Target, an aminotransferase-like plant mobile domain-containing protein (possibly one domain of it): MNIFYLDKDPKTCAEMHLDKHVVKMIIEYGQLMSTAHRLLDGQMYIDKTANGRSIKRWRVGDDLEDILMKASHINHPSAIWTRANRQNYIWLYRMWAYLCKEYTYRYGKIHSVETRLYQALYLPPLNIVDGQFYPPTPAMPDDCKIQNNSLASYHKYYIEHKKHFAKWTKRDVPLWFTEGLNTHNANL

Starting binder, a nanobody: QVQLQESGGGLVQAGGSLRLSCAASGTDFFRLTDGWYRQAPGKERELVASIDIWLFTEYADSVKGRFTISRDNAKNTVYLQMNSLKPEDTAVYYCAVEVRPSYRTRPVYTYWGQGTQVTVSS

A model of the two together, with the target as the first chain:
């Protein structure tokens, strides 16, 4: 679970997502924001899986109960970042909303997760604290992590680990990807 | 429980400008998205521009670069600045406000203004 911080601007960031990430990350960003709502505004309880195993769950106990995704990956750096403060959450929601539009632009349909979650996630968790935006915590393999530079870390991750399926339907390939790929290939 | 007062419509020549205003009043609601819609004779009502509580904006393709939506929270007023007006912009313009009764309720209610006529002569 990564927050692909490809640009500081949420709209530009969404437009730079490669085709497969446009499809996949609408679900995963919806999961991160659902988890933020459940952990900050809900109450923990012990439940059972279909196989009878104990699992922690969080209920919100209101109209959103059956709309929000179940809380998951609660200790993952991206999940922690999403609920850390209101400005982080709002930035992710904006980028996710643009990503939903990007899906419709590239694929000609409305993503089912958009239909389910668009209004439910619009307002941040009531109990989220104020704070200053900071770039998403790098959650990719350590060989791509550039100290104090989330943006460069995620660009490197795209160039070095995603090049074999990276495509941008109806969009130009990001310049940093083309230049980075040329540099990467020259060093092999 | 939400009342909307629209103003700023009228007759203007092509290439001219108008600024529409929509003042919202009332109590016991949590405000979400403000929007301007328009309806020309024989056509369906269409979204022109919207702005939400986080100042995120949307525009119809036909008005991008010419119209600007803005919001003054102190006055509870949303504005539509319309520049470079064309005869095709002639319509009744409606203010719309989406609200929730409280922060965490699912129902979203839309309140509509009465509409203001904008006529752009060639």
């Amino acid at each position: 679970m990564n927050i692909f911080y490809l640009d500081k601007d949420p709209k530009t960031c969404a437009e730079m997502h490669l085709d497969k990430h446009v499809v996949k990350m609408i679900i995963e960003y919806g999961q991160l924001m659902s988890t933020a709502h459940r952990l900050l505004d809900g109450q923990m309880y012990i439940d059972k899986t279909a196989n009878g195993r104990s699992i922690k769950r969080w209920r919100v106990g209101d109209d959103l109960e059956d709309i929000l995704m179940k809380a998951s990956h609660i200790n993952h750096p991206s999940a922690i970042w999403t609920r850390a403060n209101r400005q982080n959450y709002i930035w992710l929601y904006r980028m996710w909303a643009y990503l939903c539009k990007e899906y419709t632009y590239r694929y000609g349909k409305i993503h089912s997760v958009e239909t389910r979650l668009y209004q439910a996630l619009y307002l941040p968790p009531l109990n989220i604290v104020d704070g200053q935006f900071y770039p998403p915590t790098p959650a990719m393999p350590d060989d791509c992590k550039i100290q104090n530079n989330s943006l460069a870390s995620y660009h490197k991750y795209y160039i070095e680990h995603k090049k074999h399926f990276a495509k941008w339907t109806k969009r130009d390939v990001p310049l940093w990807f083309t230049e980075g790929l040329n540099t990467h290939n020259a060093n092999l | 429980q939400v009342q909307l007062q629209e103003s700023g419509g009228g007759l203007v020549q092509a290439g001219g400008s108008l600024r529409l205003s929509c003042a919202a009043s009332g109590t016991d609601f949590f405000r979400l998205t403000d929007g301007w819609y328009r309806q020309a004779p024989g056509k369906e009502r269409e979204l022109v521009a919207s702005i939400d509580i986080w100042l995120f904006t949307e525009y119809a393709d036909s008005v991008k670069g010419r119209f600007t939506i803005s919001r003054d929270n102190a006055k509870n007023t949303v504005y539509l600045q319309m520049n470079s007006l064309k005869p095709e912009d002639t319509a009744v313009y409606y203010c719309a406000v989406e609200v929730r009764p409280s922060y965490r309720t699912r129902p979203v209610y839309t309140y509509w203004g009465q509409g203001t006529q904008v006529t752009v002569s060639s």

The site combines target helix residues, including I90, R94, Q119 and Y122, with loop residues such as D62, L123 and P124. The binder meets it with three loops, CDR1, CDR2 and CDR3. Numbering runs sequentially along each chain and follows no antibody scheme.

Nothing here is measured in a lab: structures and outcomes are all computed predictions. Each design mutates the working design, meaning the best binder so far, and is compared with it.

## Design 1

In CDR3, R106 rests against target I67. What is the expected effect of R106->K? It is expected to diminish binding, and the complex cannot be modelled with confidence. Lysine keeps the charge, so charge alone seems insufficient here. R106 stays.

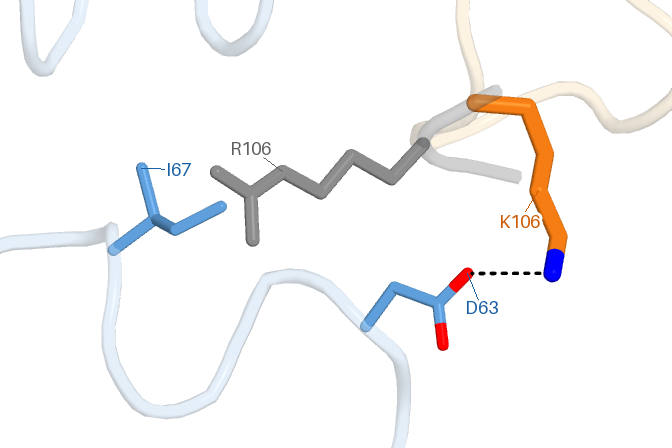
R106->K near target D63 and I67, with the old side chain gray, the new one orange and target residues blue. The close-ups each come from a single predicted structure, whose polar contacts are dashed; a bond that most other predictions lack is treated as absent in the text.

## Design 2

T33, in CDR1, only grazes target Y122. What does T33->I do to predicted affinity? It leaves it about where it was. Isoleucine grazes Y122 too, probably too lightly for its extra hydrophobic surface to matter. T33 stays.

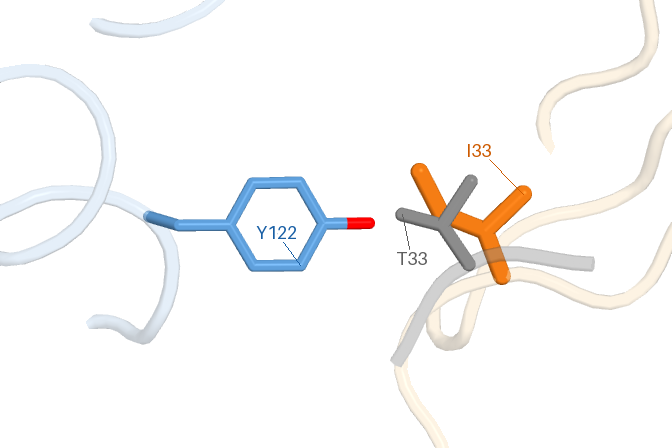
T33->I beside target Y122.

## Design 3

This design combines F29->V, I53->Y, W54->F and T105->R. F29 (CDR1) has no lasting contact. In CDR2, I53 brushes target Y122 and L123, and W54 lies against target I90 and P124. T105 (CDR3) skims target D63. Is the variant predicted to bind more tightly?

Yes, and all four mutations enter the working design. Y53 packs against target Y122 and L123, with a backbone hydrogen bond to Y122. F54 keeps tryptophan's partners and adds Y122, R105 reaches target L64, and V29 makes no steady contact. Fuller aromatic packing plausibly helps, though no single mutation can take the credit.

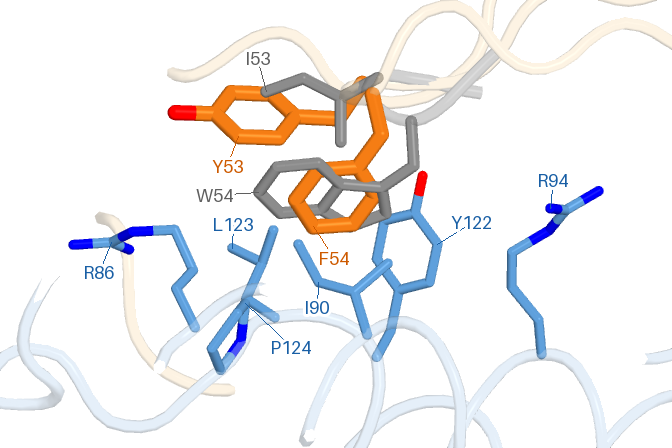
W54->F and I53->Y among target I90, Y122, L123 and P124.

## Design 4

L32, in CDR1, nestles against target Y122 and L123. Is the L32->I variant a stronger or weaker binder? It is predicted to be far weaker, with no reliable placement on the target. Isoleucine branches closer to the backbone, which may fit poorly in this version of the interface. L32 stays.

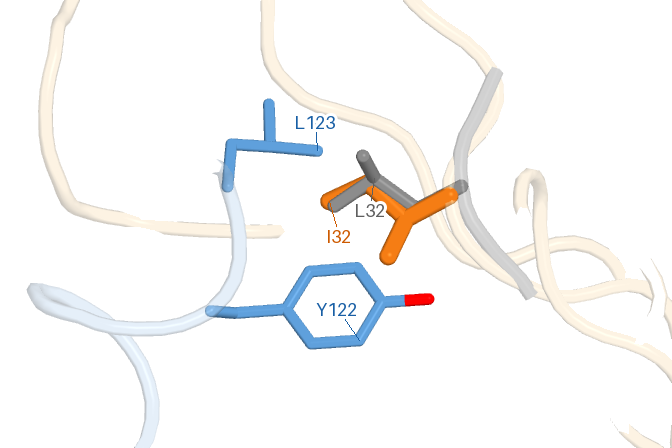
L32->I laid onto the earlier pose, with target Y122 and L123.

## Design 5

Here T33->I joins Y53->H, R106->H and V108->L. T33 grazes target Y122, and Y53 holds target Y122 and L123. In CDR3, R106 now just brushes target D63, and V108 leans on target Q119. What effect should we expect?

Predicted binding falls sharply, leaving no trustworthy pose, and none is kept. T33->I was harmless earlier, so suspicion falls on the others. The smaller, more polar histidine may cover Y53's patch poorly, but this is not tested alone.

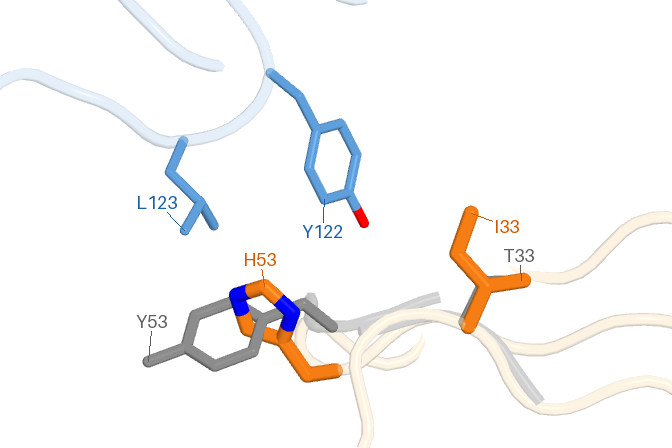
Y53->H and T33->I laid onto the earlier pose, with target Y122 and L123.

## Design 6

L55, in CDR2, has no steady contact with the target. What does L55->G do to affinity? It raises it in the prediction, and G55 joins the working design.

Glycine makes no steady contact either, although binder R106 gains a backbone hydrogen bond to target D63. Local contacts do not explain the gain. Perhaps glycine's flexibility eases the turn between binder F54 and F56.

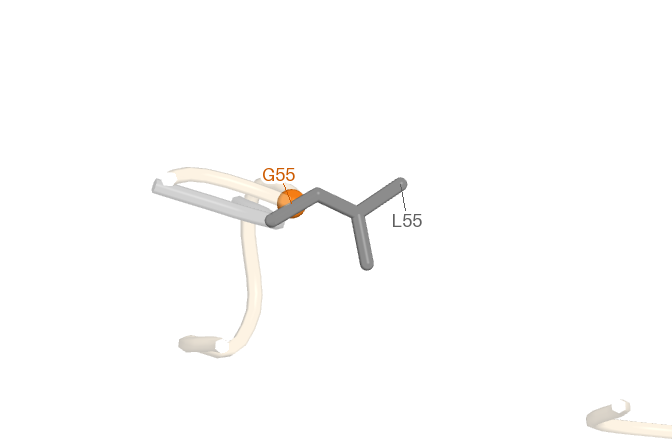
L55->G, with no target residue close enough to draw.

## Design 7

L32->M changes the leucine against target Y122 and L123, while E58->K reverses a CDR2 charge at the fringe of target Y98 and K101. Does the modelled variant bind more tightly?

No, it is predicted to be much weaker, with an uncertain pose, and both are dropped. Methionine may fit less snugly, or the new lysine may repel target K101.

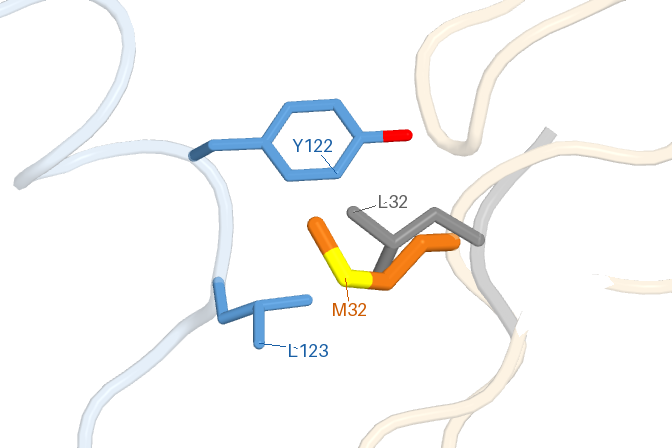
L32->M beside target Y122 and L123.

## Design 8

This design makes L32->F, T33->I, F56->L and Y103->F. L32 and T33 face target Y122, with L32 also on target L123. F56 (CDR2) covers target I90 and R94. Y103 (CDR3) lies against target L123 and L126 and hydrogen-bonds to the backbone of target P124. Is the variant stronger or weaker?

It is far weaker by prediction, with no convincing pose, and is set aside. Crowding at binder position 32, loss of the F56 ring and loss of the Y103 hydroxyl are all possible causes.

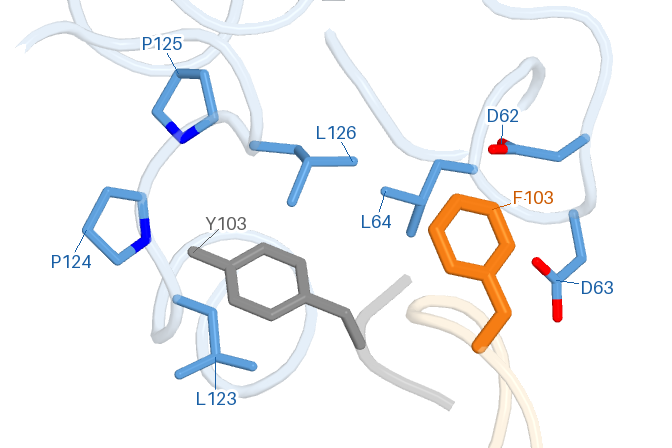
Y103->F laid onto the earlier pose, near target L123, P124 and L126.

## Design 9

D52, in CDR2, hydrogen-bonds to target Y122. What is the expected effect of D52->F? Binding is expected to drop steeply, and no dependable pose emerges. Phenylalanine cannot make that side-chain bond, and its bulk may crowd the tyrosine. D52 stays.

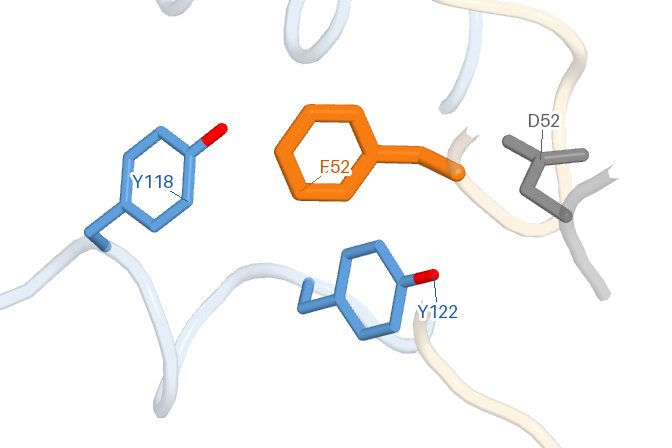
D52->F near target Y118 and Y122.

## Design 10

Y53->W enlarges the ring against target Y122 and L123, and R105->Y replaces an arginine that now forms a salt bridge with target D63. What happens to predicted affinity?

It is greatly reduced, and the binder's placement becomes doubtful. Tyrosine cannot supply the salt bridge, and tryptophan may be too large; either could be responsible. Neither is kept.

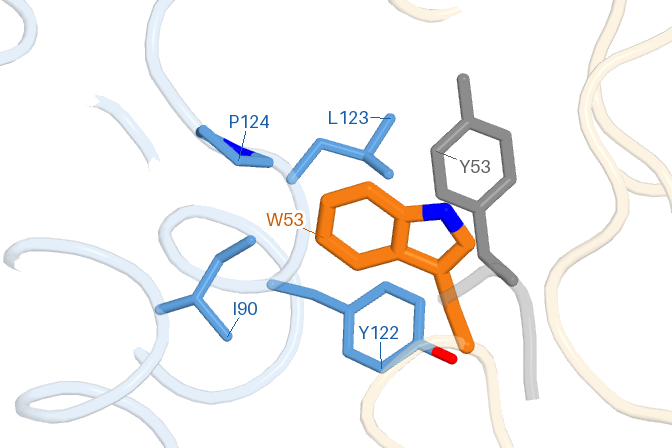
Y53->W among target I90, Y122, L123 and P124.

## Design 11

F54->L and F56->L replace two CDR2 rings. F54 touches target I90, Y122, L123 and P124, and F56 touches target I90 and R94. Is tighter binding predicted?

No, binding is predicted to be far weaker, without a credible pose. Leucine is still hydrophobic, so the broad, flat shape of at least one ring probably matters. Both phenylalanines stay.

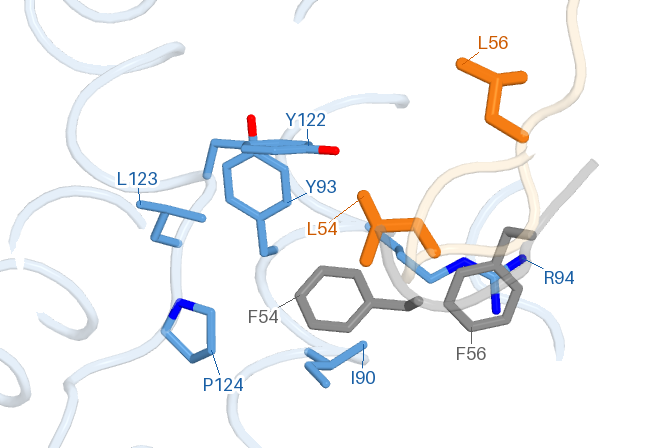
F54->L and F56->L near target I90, R94, Y122 and P124.

## Design 12

T33->F enlarges the residue grazing target Y122, and R105->N alters the salt-bridge partner of target D63. Is this a stronger or weaker binder?

It is predicted to be weaker, and neither is kept. N105 only skims D63, and F33 finds no steady partner. Binder L32 gains a backbone hydrogen bond to target Y122, but binder F30 loses its packing on target L123. The lost salt bridge and the altered CDR1 contacts may both contribute.

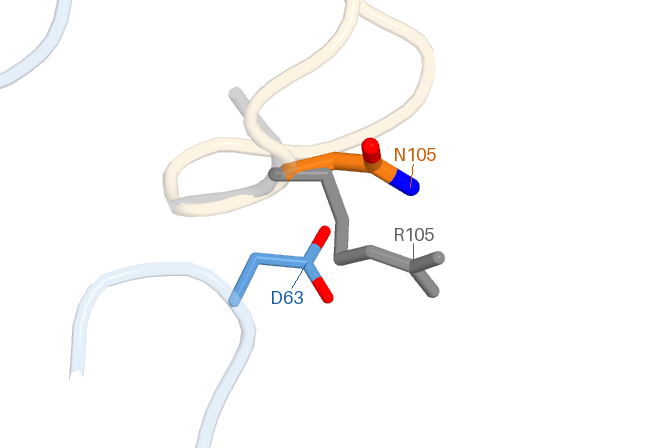
R105->N beside target D63.

## Design 13

P101->R and R106->V both lie in CDR3. P101 has no lasting contact, while R106 rests on target L64 and I67 and makes a backbone hydrogen bond to target D63. What effect is expected?

They are expected to enhance binding, and both enter the working design. V106 keeps the hydrogen bond and packs against target D63, L64, Q119 and A120. Binder R100 gains packing on target L123, and binder R104 on target D41.

Compact valine may let the loop settle closer, which long lysine in design 1 perhaps could not. R101 makes no steady contact, but replacing proline could also reshape the loop.

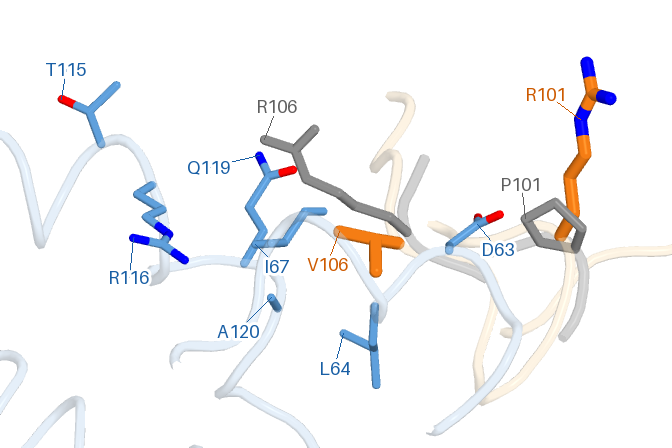
R106->V and P101->R near target D63, L64, I67, Q119 and A120.

## Design 14

L32 still packs against target Y122 and L123. What does L32->I do to affinity in the present working design? The prediction is essentially unchanged, so L32 stays.

I32 keeps Y122 but loses L123. This same mutation was very costly in design 4, so its effect depends on the rest of the binder. The changes since then may have steadied the interface enough to absorb it.

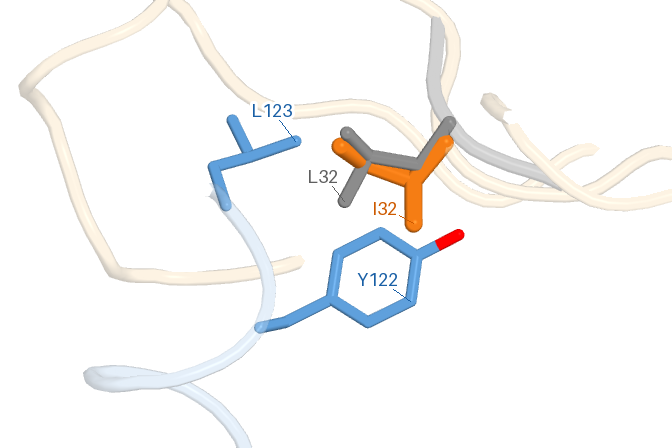
L32->I beside target Y122 and L123.

## Design 15

Y53->E puts a charge in place of the ring on target Y122 and L123. R104->H replaces a CDR3 arginine that forms salt bridges with target D41 and D62. Is the variant predicted to bind more tightly?

No, it comes out much weaker, with no well-defined pose, and both are discarded. Glutamate likely suits the hydrophobic patch poorly, and short, mostly neutral histidine is unlikely to bridge both aspartates. Their separate costs are unknown.

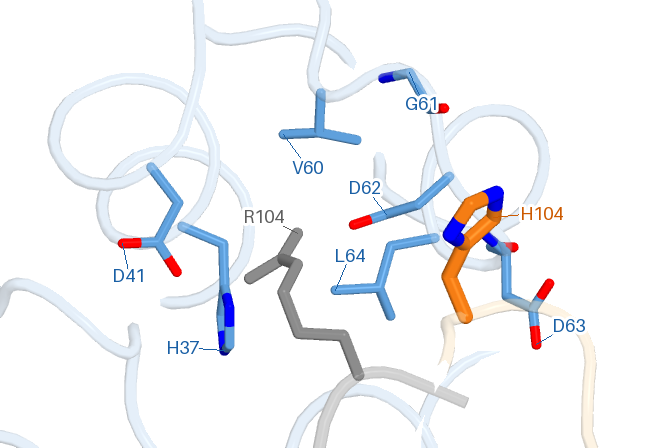
R104->H laid onto the earlier pose, near target D41, D62 and D63.

## Design 16

L32->I, against target Y122 and L123, is now paired with D34->E, at a CDR1 position with no steady target contact. Is the variant stronger or weaker?

It is predicted to be far weaker, and is not kept. I32 packs on target Y122 and makes a backbone hydrogen bond to it, while E34 finds no steady partner. Binder V106 loses target Q119 and A120. Since L32->I alone was tolerated, D34->E or the combination is implicated, perhaps by displacing CDR3.

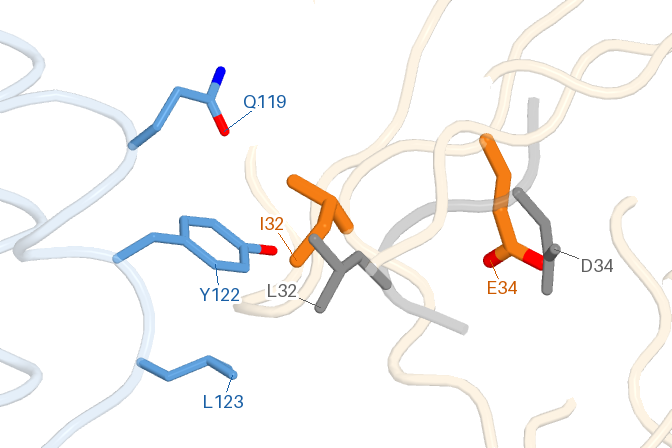
L32->I and D34->E near target Q119, Y122 and L123.

## What this target wants

The best overall is design 13, predicted to bind far better than the start, with a confidently modelled interface. It carries F29->V, I53->Y, W54->F, L55->G, P101->R, T105->R and R106->V.

Its sequence: QVQLQESGGGLVQAGGSLRLSCAASGTDVFRLTDGWYRQAPGKERELVASIDYFGFTEYADSVKGRFTISRDNAKNTVYLQMNSLKPEDTAVYYCAVEVRRSYRRVPVYTYWGQGTQVTVSS

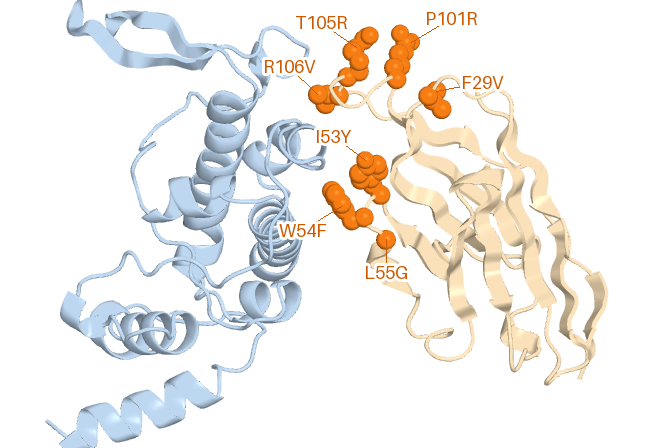
The final complex, with the target pale blue, the binder pale orange and side chains that differ from the start as orange spheres.

The predictions favor hydrophobic, largely aromatic cover for target I90 and Y122 through L126, supplied by binder F30, L32, Y53, F54, F56 and Y103. Hydrogen bonds accompany it: binder D52 and Y53 to target Y122, Y103 to the backbone of target P124, and R100 to the backbone of target Q119.

For target D41, D62 and D63, they favor arginines at binder 104 and 105. Beside these, compact V106 fits against target L64, Q119 and A120, with V108 also on Q119. Away from direct contact, they favor glycine at binder 55.

They disfavor phenylalanine at binder 52 and, where tested, lysine at 106, while isoleucine at 32 is at best neutral. With less certainty, because the mutations came in groups, they also argue against replacing Y53, trading the F54 and F56 rings for leucines, removing the salt-bridging arginines or lengthening D34.